Designing a nanobody against the phosphocarrier protein HPr

Target, phosphocarrier protein HPr from the Terrabacteria group (possibly one domain of it): MAVERTVTVQHPEGLHARPAAMFVQMASRYASEIEVEAKGQKSSAKSILGVLKLGVSRGEAVTIRATGADEEAAVEGLAAFLAGEADRGATS
Binder, the starting nanobody: QVQLQESGGGLVQAGGSLRLSCAVSGSTSSIFIMDWYRQAPGKQRELVASLLLGRVTNYADSVKGRFTITRDNAKNTVYLQMNSLKPEDTAVYYCHAISESSSSPYGTDQYWGQGTQVTVSS

The predicted pose of the binder on its target:
């Protein structure tokens, strides 16, 4: 009973520095348990240390897996952010 | 650097509606999350609604279908439209913002308004 989606990270910094901090804050808005998986490693999406340890660079694939009341919203929102579909890419 | 000012709270009968406003001023371009929280007497503060990156919305289960978070970019104001209000919605409602930190690539800054009281009578 979980929703998952695999997405290629488009942020120039990958899941490091500001994109990682933003990702973790956004993930923490959802009630669901959220797991991120990359390169055979798994971490909670709500842990900045865990996310940084995944070592994800631009162009690498990440699987987001959520379980909870808002699991679909969590997966869709976080996947869109990683894919660069979030509105930040349009303006600065 | 960011200031948040809530308004629009008040007394309303069950089934009624209110719209809360949060005026946002200061260095707003680095804000990437706007939230509404609420705190009822004797309870912990809880997240009610979030607006992520100016477009993606998420809501607590207890308010889904009844509350809507929106933003008017021209006025730098975030709204919480609350419909079909219930006595259980009685709380102080707080506007909250998260921005990228200017001093650290791994940091964020958080800002809180002072809150506005919403009271729903039966």
């Amino acid at each position: 009973m979980a929703v998952e989606r695999t997405v290629t990270v488009q942020h120039p910094e990958g899941l490091h520095a500001r994109p990682a901090a933003m990702f973790v804050q956004m993930a923490s808005r959802y009630a669901s348990e959220i797991e991120v998986e990359a390169k055979g490693q798994k971490s909670s999406a709500k842990s900045i240390l865990g996310v940084l340890k995944l070592g994800v660079s631009r162009g690498e694939a990440v699987t987001i897996r959520a379980t909870g009341a808002d699991e679909e919203a969590a997966v869709e929102g976080l996947a869109a952010f990683l894919a660069g579909e979030a509105d930040r890419g349009a303006t600065s | 650097q960011v200031q948040l000012q809530e308004s629009g709270g008040g007394l309303v009968q069950a089934g009624g509606s209110l719209r809360l406003s949060c005026a946002v001023s200061g260095s707003t371009s680095s804000i990437f999350i706007m939230d509404w929280y609420r705190q009822a007497p004797g309870k912990q503060r809880e997240l009610v609604a979030s607006l992520l990156l100016g477009r993606v919305t998420n809501y607590a289960d207890s308010v889904k279908g009844r509350f809507t978070i929106t933003r008017d970019n021209a006025k730098n104001t975030v709204y919480l439209q609350m419909n079909s209000l219930k006595p259980e919605d009685t709380a102080v409602y707080y506007c909250h913002a998260i921005s990228e930190s200017s001093s650290s690539p791994y940091g964020t800054d958080q800002y809180w308004g002072q809150g506005t009281q919403v009271t729903v009578s039966s």

HPr is a small bacterial protein that passes phosphate groups along the sugar-uptake system. The site studied here is made mostly of helix residues, among them Arg18, Met22, Gln25, Met26, Arg29 and Phe81, bordered by loop residues such as Ala17, Tyr30, Asp70 and Arg88. It is a greasy surface edged with charge.

On the nanobody, CDR1 places Phe32 and Ile33 over the target's Met22, Gln25 and Met26, while Asp35 forms a salt bridge with Arg29. CDR2 covers Met26, Arg29, Tyr30 and Phe81, and CDR3 reaches Ala17, Arg18 and Gln25. Every structure and every verdict on binding below is computed; nothing has been measured. Each design is compared with the template, the best design so far.

The first design carries E100L, in CDR3, and is predicted to stabilize the complex, so it becomes the template. Glu100 lies against the target's Arg18 and forms a salt bridge with Arg88. Leu100 gives up that bridge, keeps Arg18 and adds Met22. An uncharged side chain that reaches Met22 may suit this spot better than a carboxylate.

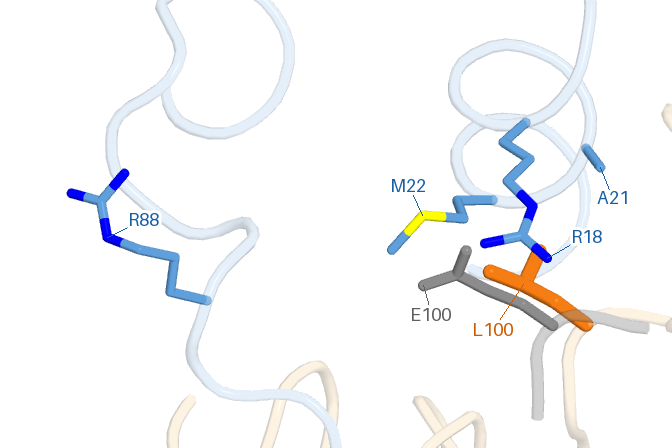
E100L in close-up, with the old side chain in gray, the new one in orange and the target's Arg18, Ala21, Met22 and Arg88 in blue. These views use one predicted model apiece and draw its polar contacts as dashes; the text follows the consensus of the predictions, so the two can differ.

Next comes I31Y, in CDR1, which by the model is far less likely to bind; the template stays. Neither Ile31 nor Tyr31 has a lasting contact with the target, so the contacts do not explain the size of the drop.

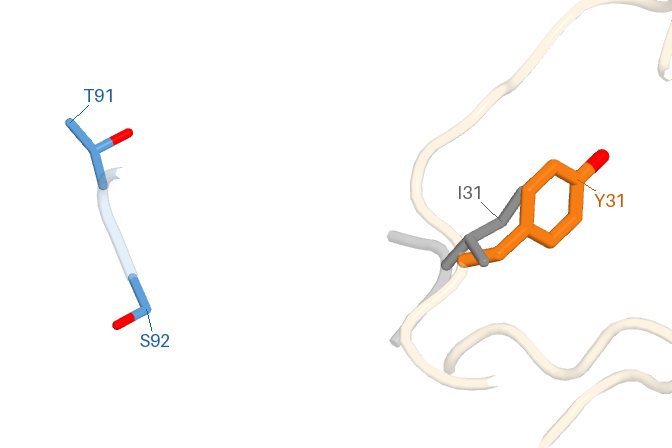
I31Y in close-up, with the target's Thr91 and Ser92.

The mutation N58V, in CDR2, improves predicted binding and is carried forward. Asn58 touches the target's Tyr30 and hydrogen-bonds to Asp70. Val58 keeps Tyr30 but loses the hydrogen bond, and the binder's Leu53 lets go of Ala86. The gain comes despite fewer contacts; perhaps a nonpolar side chain is simply more at home beside the tyrosine ring.

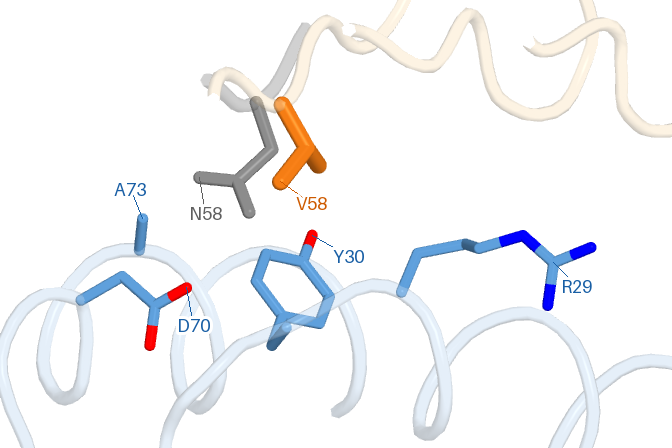
N58V in close-up, with the target's Arg29, Tyr30, Asp70 and Ala73.

I33Y + S50E + I98Y changes all three CDRs at once, and the result is a much poorer predicted binder, so it is set aside. In the template, Ile33 covers Gln25, Met26 and Arg29 of the target, Ser50 sits on Arg29, and Ile98 on Gln25. The model settles on no reliable placement for the new design, so its contacts cannot be read, and the three mutations cannot be told apart.

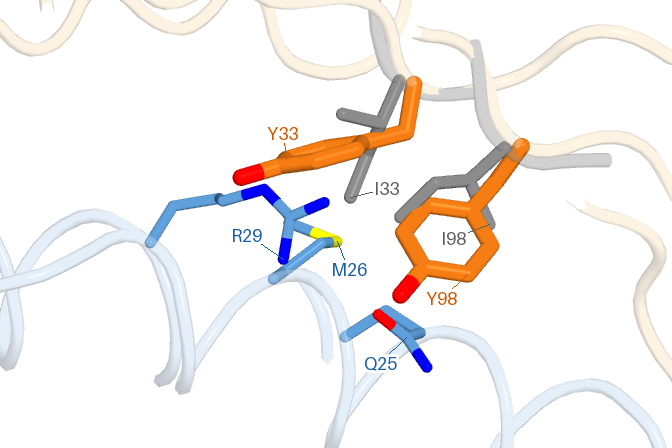
I33Y and I98Y, with the variant laid onto the earlier design's pose, near the target's Gln25, Met26 and Arg29.

With Y106Q, in CDR3, predicted binding is essentially unchanged, and the template is kept. Tyr106 rests on Ala17 and Leu52 of the target; Gln106 only grazes Ala21, and the binder's Leu53 loses Phe81. The tyrosine's contacts may therefore count for little in this prediction.

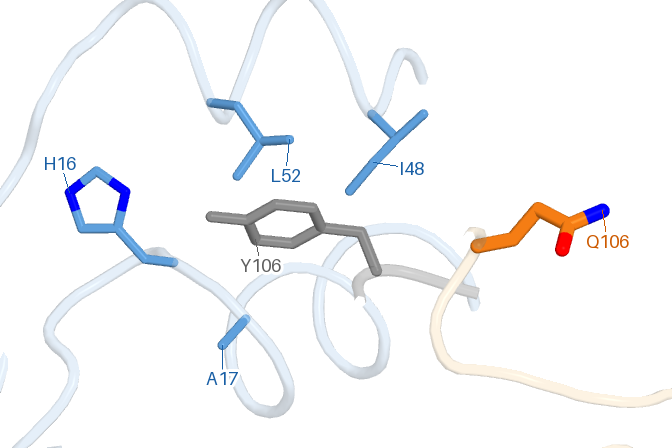
Y106Q in close-up, with the target's His16, Ala17, Ile48 and Leu52.

F32Y + S50V + I98K is predicted to destabilize the complex severely, and the template stands. Phe32 lies on the target's Met22 and Gln25, Ser50 on Arg29, and Ile98 on Gln25. Again the model finds no trustworthy pose, which leaves the new contacts unknown and the blame unassigned.

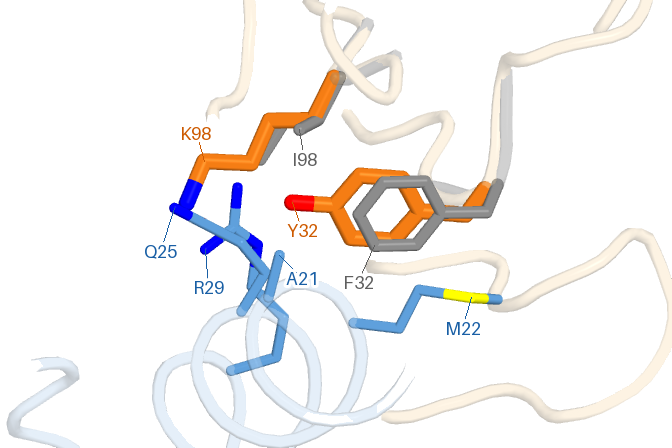
F32Y and I98K, with the variant laid onto the earlier design's pose, near the target's Ala21, Met22, Gln25 and Arg29.

L52I + V58N + I98G also makes a far poorer predicted binder and is not kept. Ile52 holds the same target residues as Leu52: Met26, Arg29 and Tyr30. Asn58 restores the starting residue, with its hydrogen bonds to Asp70 and to the backbone of Arg29. Gly98, having no side chain, loses Gln25. That loss may contribute, but the design does not isolate it.

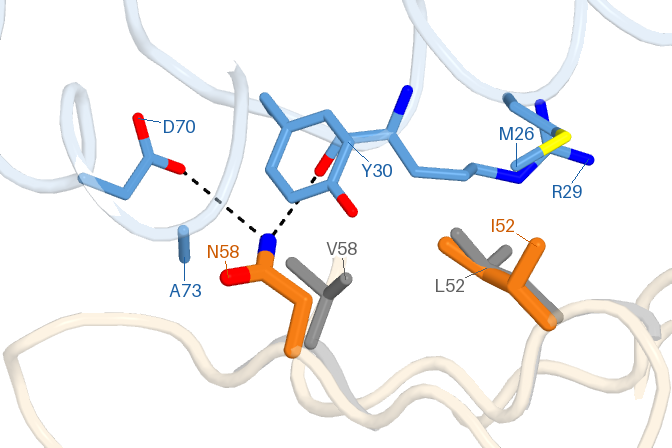
L52I and V58N in close-up, with the target's Met26, Arg29, Tyr30, Asp70 and Ala73.

S102P, in CDR3, leaves predicted binding about where it was, so the template does not change. Ser102 has no steady partner on the target, and Pro102 makes only slight contact with Arg18. The neighboring Ser101 gains a hydrogen bond from its backbone to Arg18, yet the prediction hardly responds.

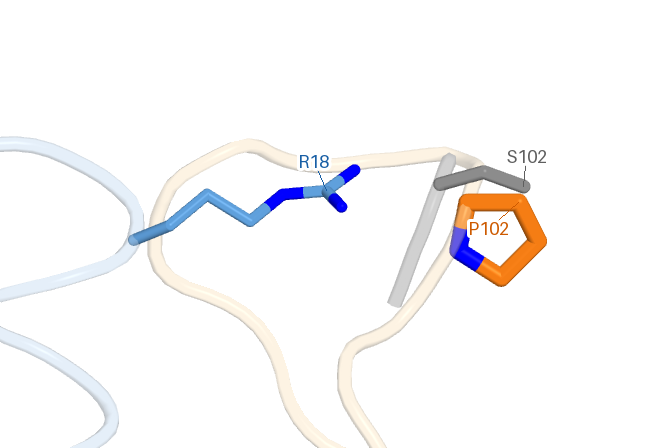
S102P in close-up, with the target's Arg18.

A single small change in CDR2, S50A, makes the complex far less stable in the prediction, and the template remains. Ser50 sits against Arg29; Ala50 has no steady contact, the binder shifts on the target, and Leu53 loses Phe81. Alanine lacks serine's hydroxyl, and a small polar group may be what suits the space beside this arginine.

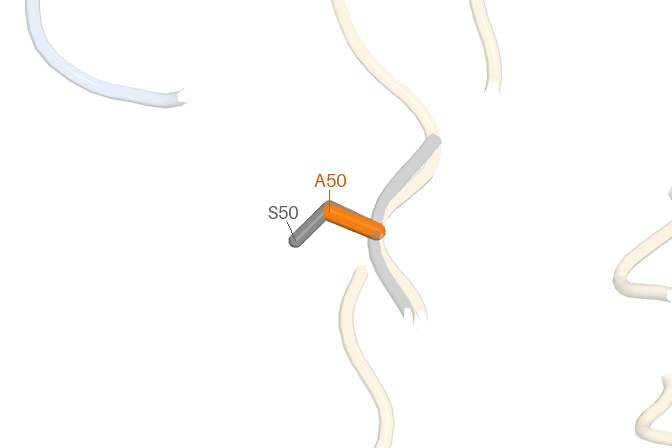
S50A in close-up, with the old binder laid onto the new pose and no target residue close enough to be drawn.

T28I, in CDR1, is about as likely to bind as the template, by the model, and is not adopted. Thr28 has no steady contact with the target and Ile28 merely brushes Thr91. Elsewhere Leu53 gains Ala86, and the backbone of Ser101 hydrogen-bonds to Arg18. These additions bring no clear predicted benefit.

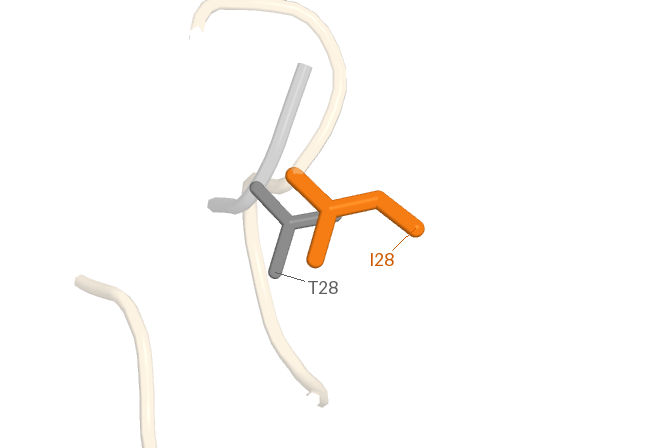
T28I in close-up, with no target residue close enough to be drawn.

L52Y + V56F + I98L is predicted to stabilize the complex, and all three mutations enter the template. Tyr52 keeps Met26 and Tyr30, adds Gly77 and a hydrogen bond to Tyr30, but gives up Arg29, which Val58 now touches. Phe56 lies across Glu76, Gly77 and Ala80, where Val56 barely met Tyr30. Leu98 stays on Gln25. Nearby, Leu53 reaches Glu85 and Arg55 forms a salt bridge with it. The larger aromatic side chains may help by covering more of the target, though the three mutations are not separated here.

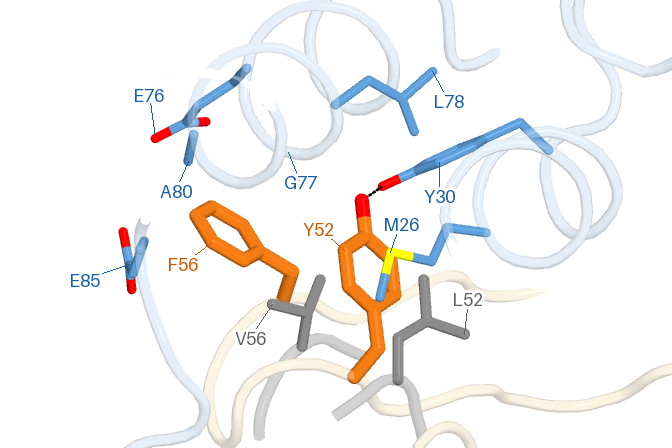
L52Y and V56F in close-up, with the target's Met26, Tyr30, Glu76, Gly77, Leu78, Ala80 and Glu85.

L53Q, in CDR2, sharply reduces predicted binding, and the template holds. Leu53 sits among Met26, Phe81, Glu85 and Ala86 of the target; Gln53 keeps none of these and only skims Met22. The binder shifts, and Ile33 loses Gln25. A polar side chain is probably a poor match for a largely greasy pocket.

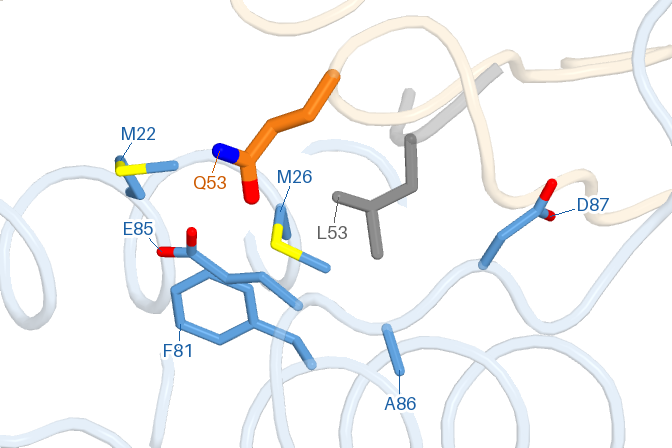
L53Q in close-up, with the target's Met22, Met26, Phe81, Glu85, Ala86 and Asp87.

T28Y + L53P + L98F is likewise predicted to destabilize the complex badly, so nothing is carried over. Pro53 still meets Met26, Phe81 and Ala86, and adds Met22. Phe98 keeps Gln25 and adds Arg29, while Tyr28 has no steady contact. Yet the pose shifts, and Ile33 loses Gln25. The local contacts look adequate, so they do not explain the result or single out a mutation.

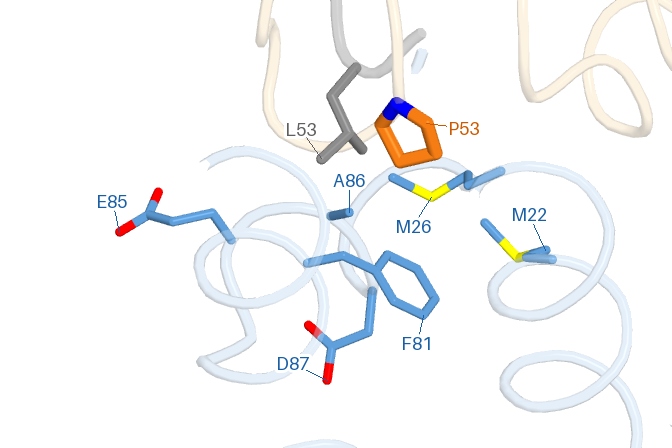
L53P in close-up, with the target's Met22, Met26, Phe81, Glu85, Ala86 and Asp87.

Y52N tests one of the newer template residues alone. It is a poorer predicted binder, and Tyr52 is retained. Asn52 holds only Met26, losing Gly77 and both the packing and the hydrogen bond with Tyr30. The salt bridge between the binder's Arg71 and the target's Asp87 also goes. Asparagine is smaller and has no ring to set against Tyr30, which may account for the decline.

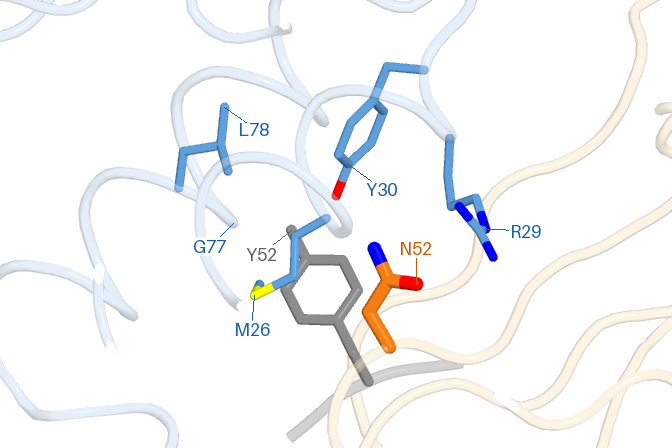
Y52N in close-up, with the target's Met26, Arg29, Tyr30, Gly77 and Leu78.

I33N, in CDR1, is far less likely to bind, by the model, and the template stays as it is. Ile33 covers Gln25, Met26 and Arg29, whereas Asn33 only grazes Arg29. Tyr52 also loses Tyr30 and Gly77. A polar side chain seems a weak substitute for a greasy one facing Met26.

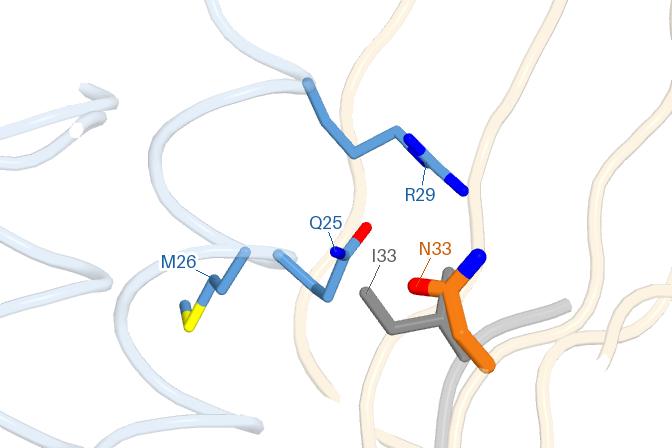
I33N in close-up, with the target's Gln25, Met26 and Arg29.

L100Q returns to the CDR3 position changed first, and predicted binding is roughly unchanged; the template keeps Leu100. Gln100 touches the same Arg18 and Met22. Position 100 thus appears to accept either side chain, which suggests that being uncharged and reaching Met22 matters more there than being greasy.

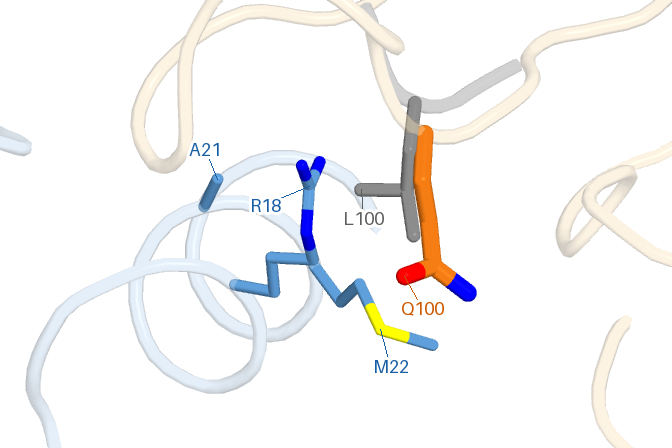
L100Q in close-up, with the target's Arg18, Ala21 and Met22.

The best design therefore carries L52Y, V56F, N58V, I98L and E100L, and it is a far better predicted binder than the starting nanobody.

Best design: QVQLQESGGGLVQAGGSLRLSCAVSGSTSSIFIMDWYRQAPGKQRELVASLYLGRFTVYADSVKGRFTITRDNAKNTVYLQMNSLKPEDTAVYYCHALSLSSSSPYGTDQYWGQGTQVTVSS

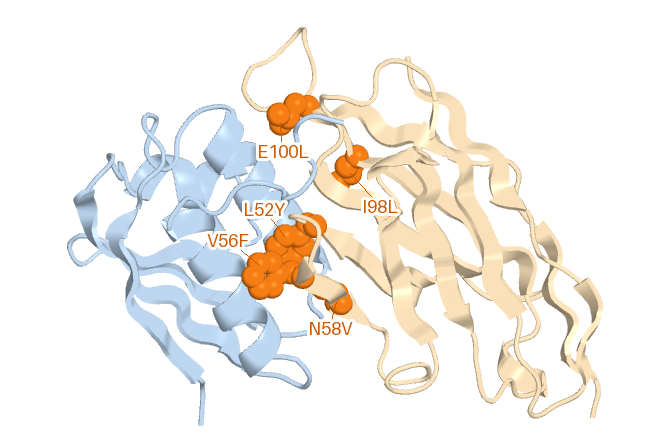
The whole complex, with the target in pale blue, the binder in pale orange, and the side chains that differ from the start as orange spheres.

What does this target want from a binder? The predictions favor a greasy center. Position 33 should carry an aliphatic side chain over Met26, and position 53 a leucine among Met26, Phe81 and Ala86; asparagine at the first and glutamine at the second are both costly. Position 52 favors tyrosine over asparagine beside Tyr30, and position 58 favors valine over asparagine. Position 50 calls for a small serine next to Arg29, since even alanine is predicted to do much worse.

At position 100, an uncharged side chain reaching Met22 is preferred to glutamate, and leucine and glutamine serve about equally. Phe56 and Leu98 belong to a favorable combination, but their separate shares are unknown. Asp35 with Arg29, Arg55 with Glu85, and Arg71 with Asp87 supply matching charges at the rim, though none of these binder residues was varied. Positions 28, 102 and 106 tolerate the single changes tried, so they offer little to gain from those. Position 31 is best left as isoleucine, even though the contacts do not say why.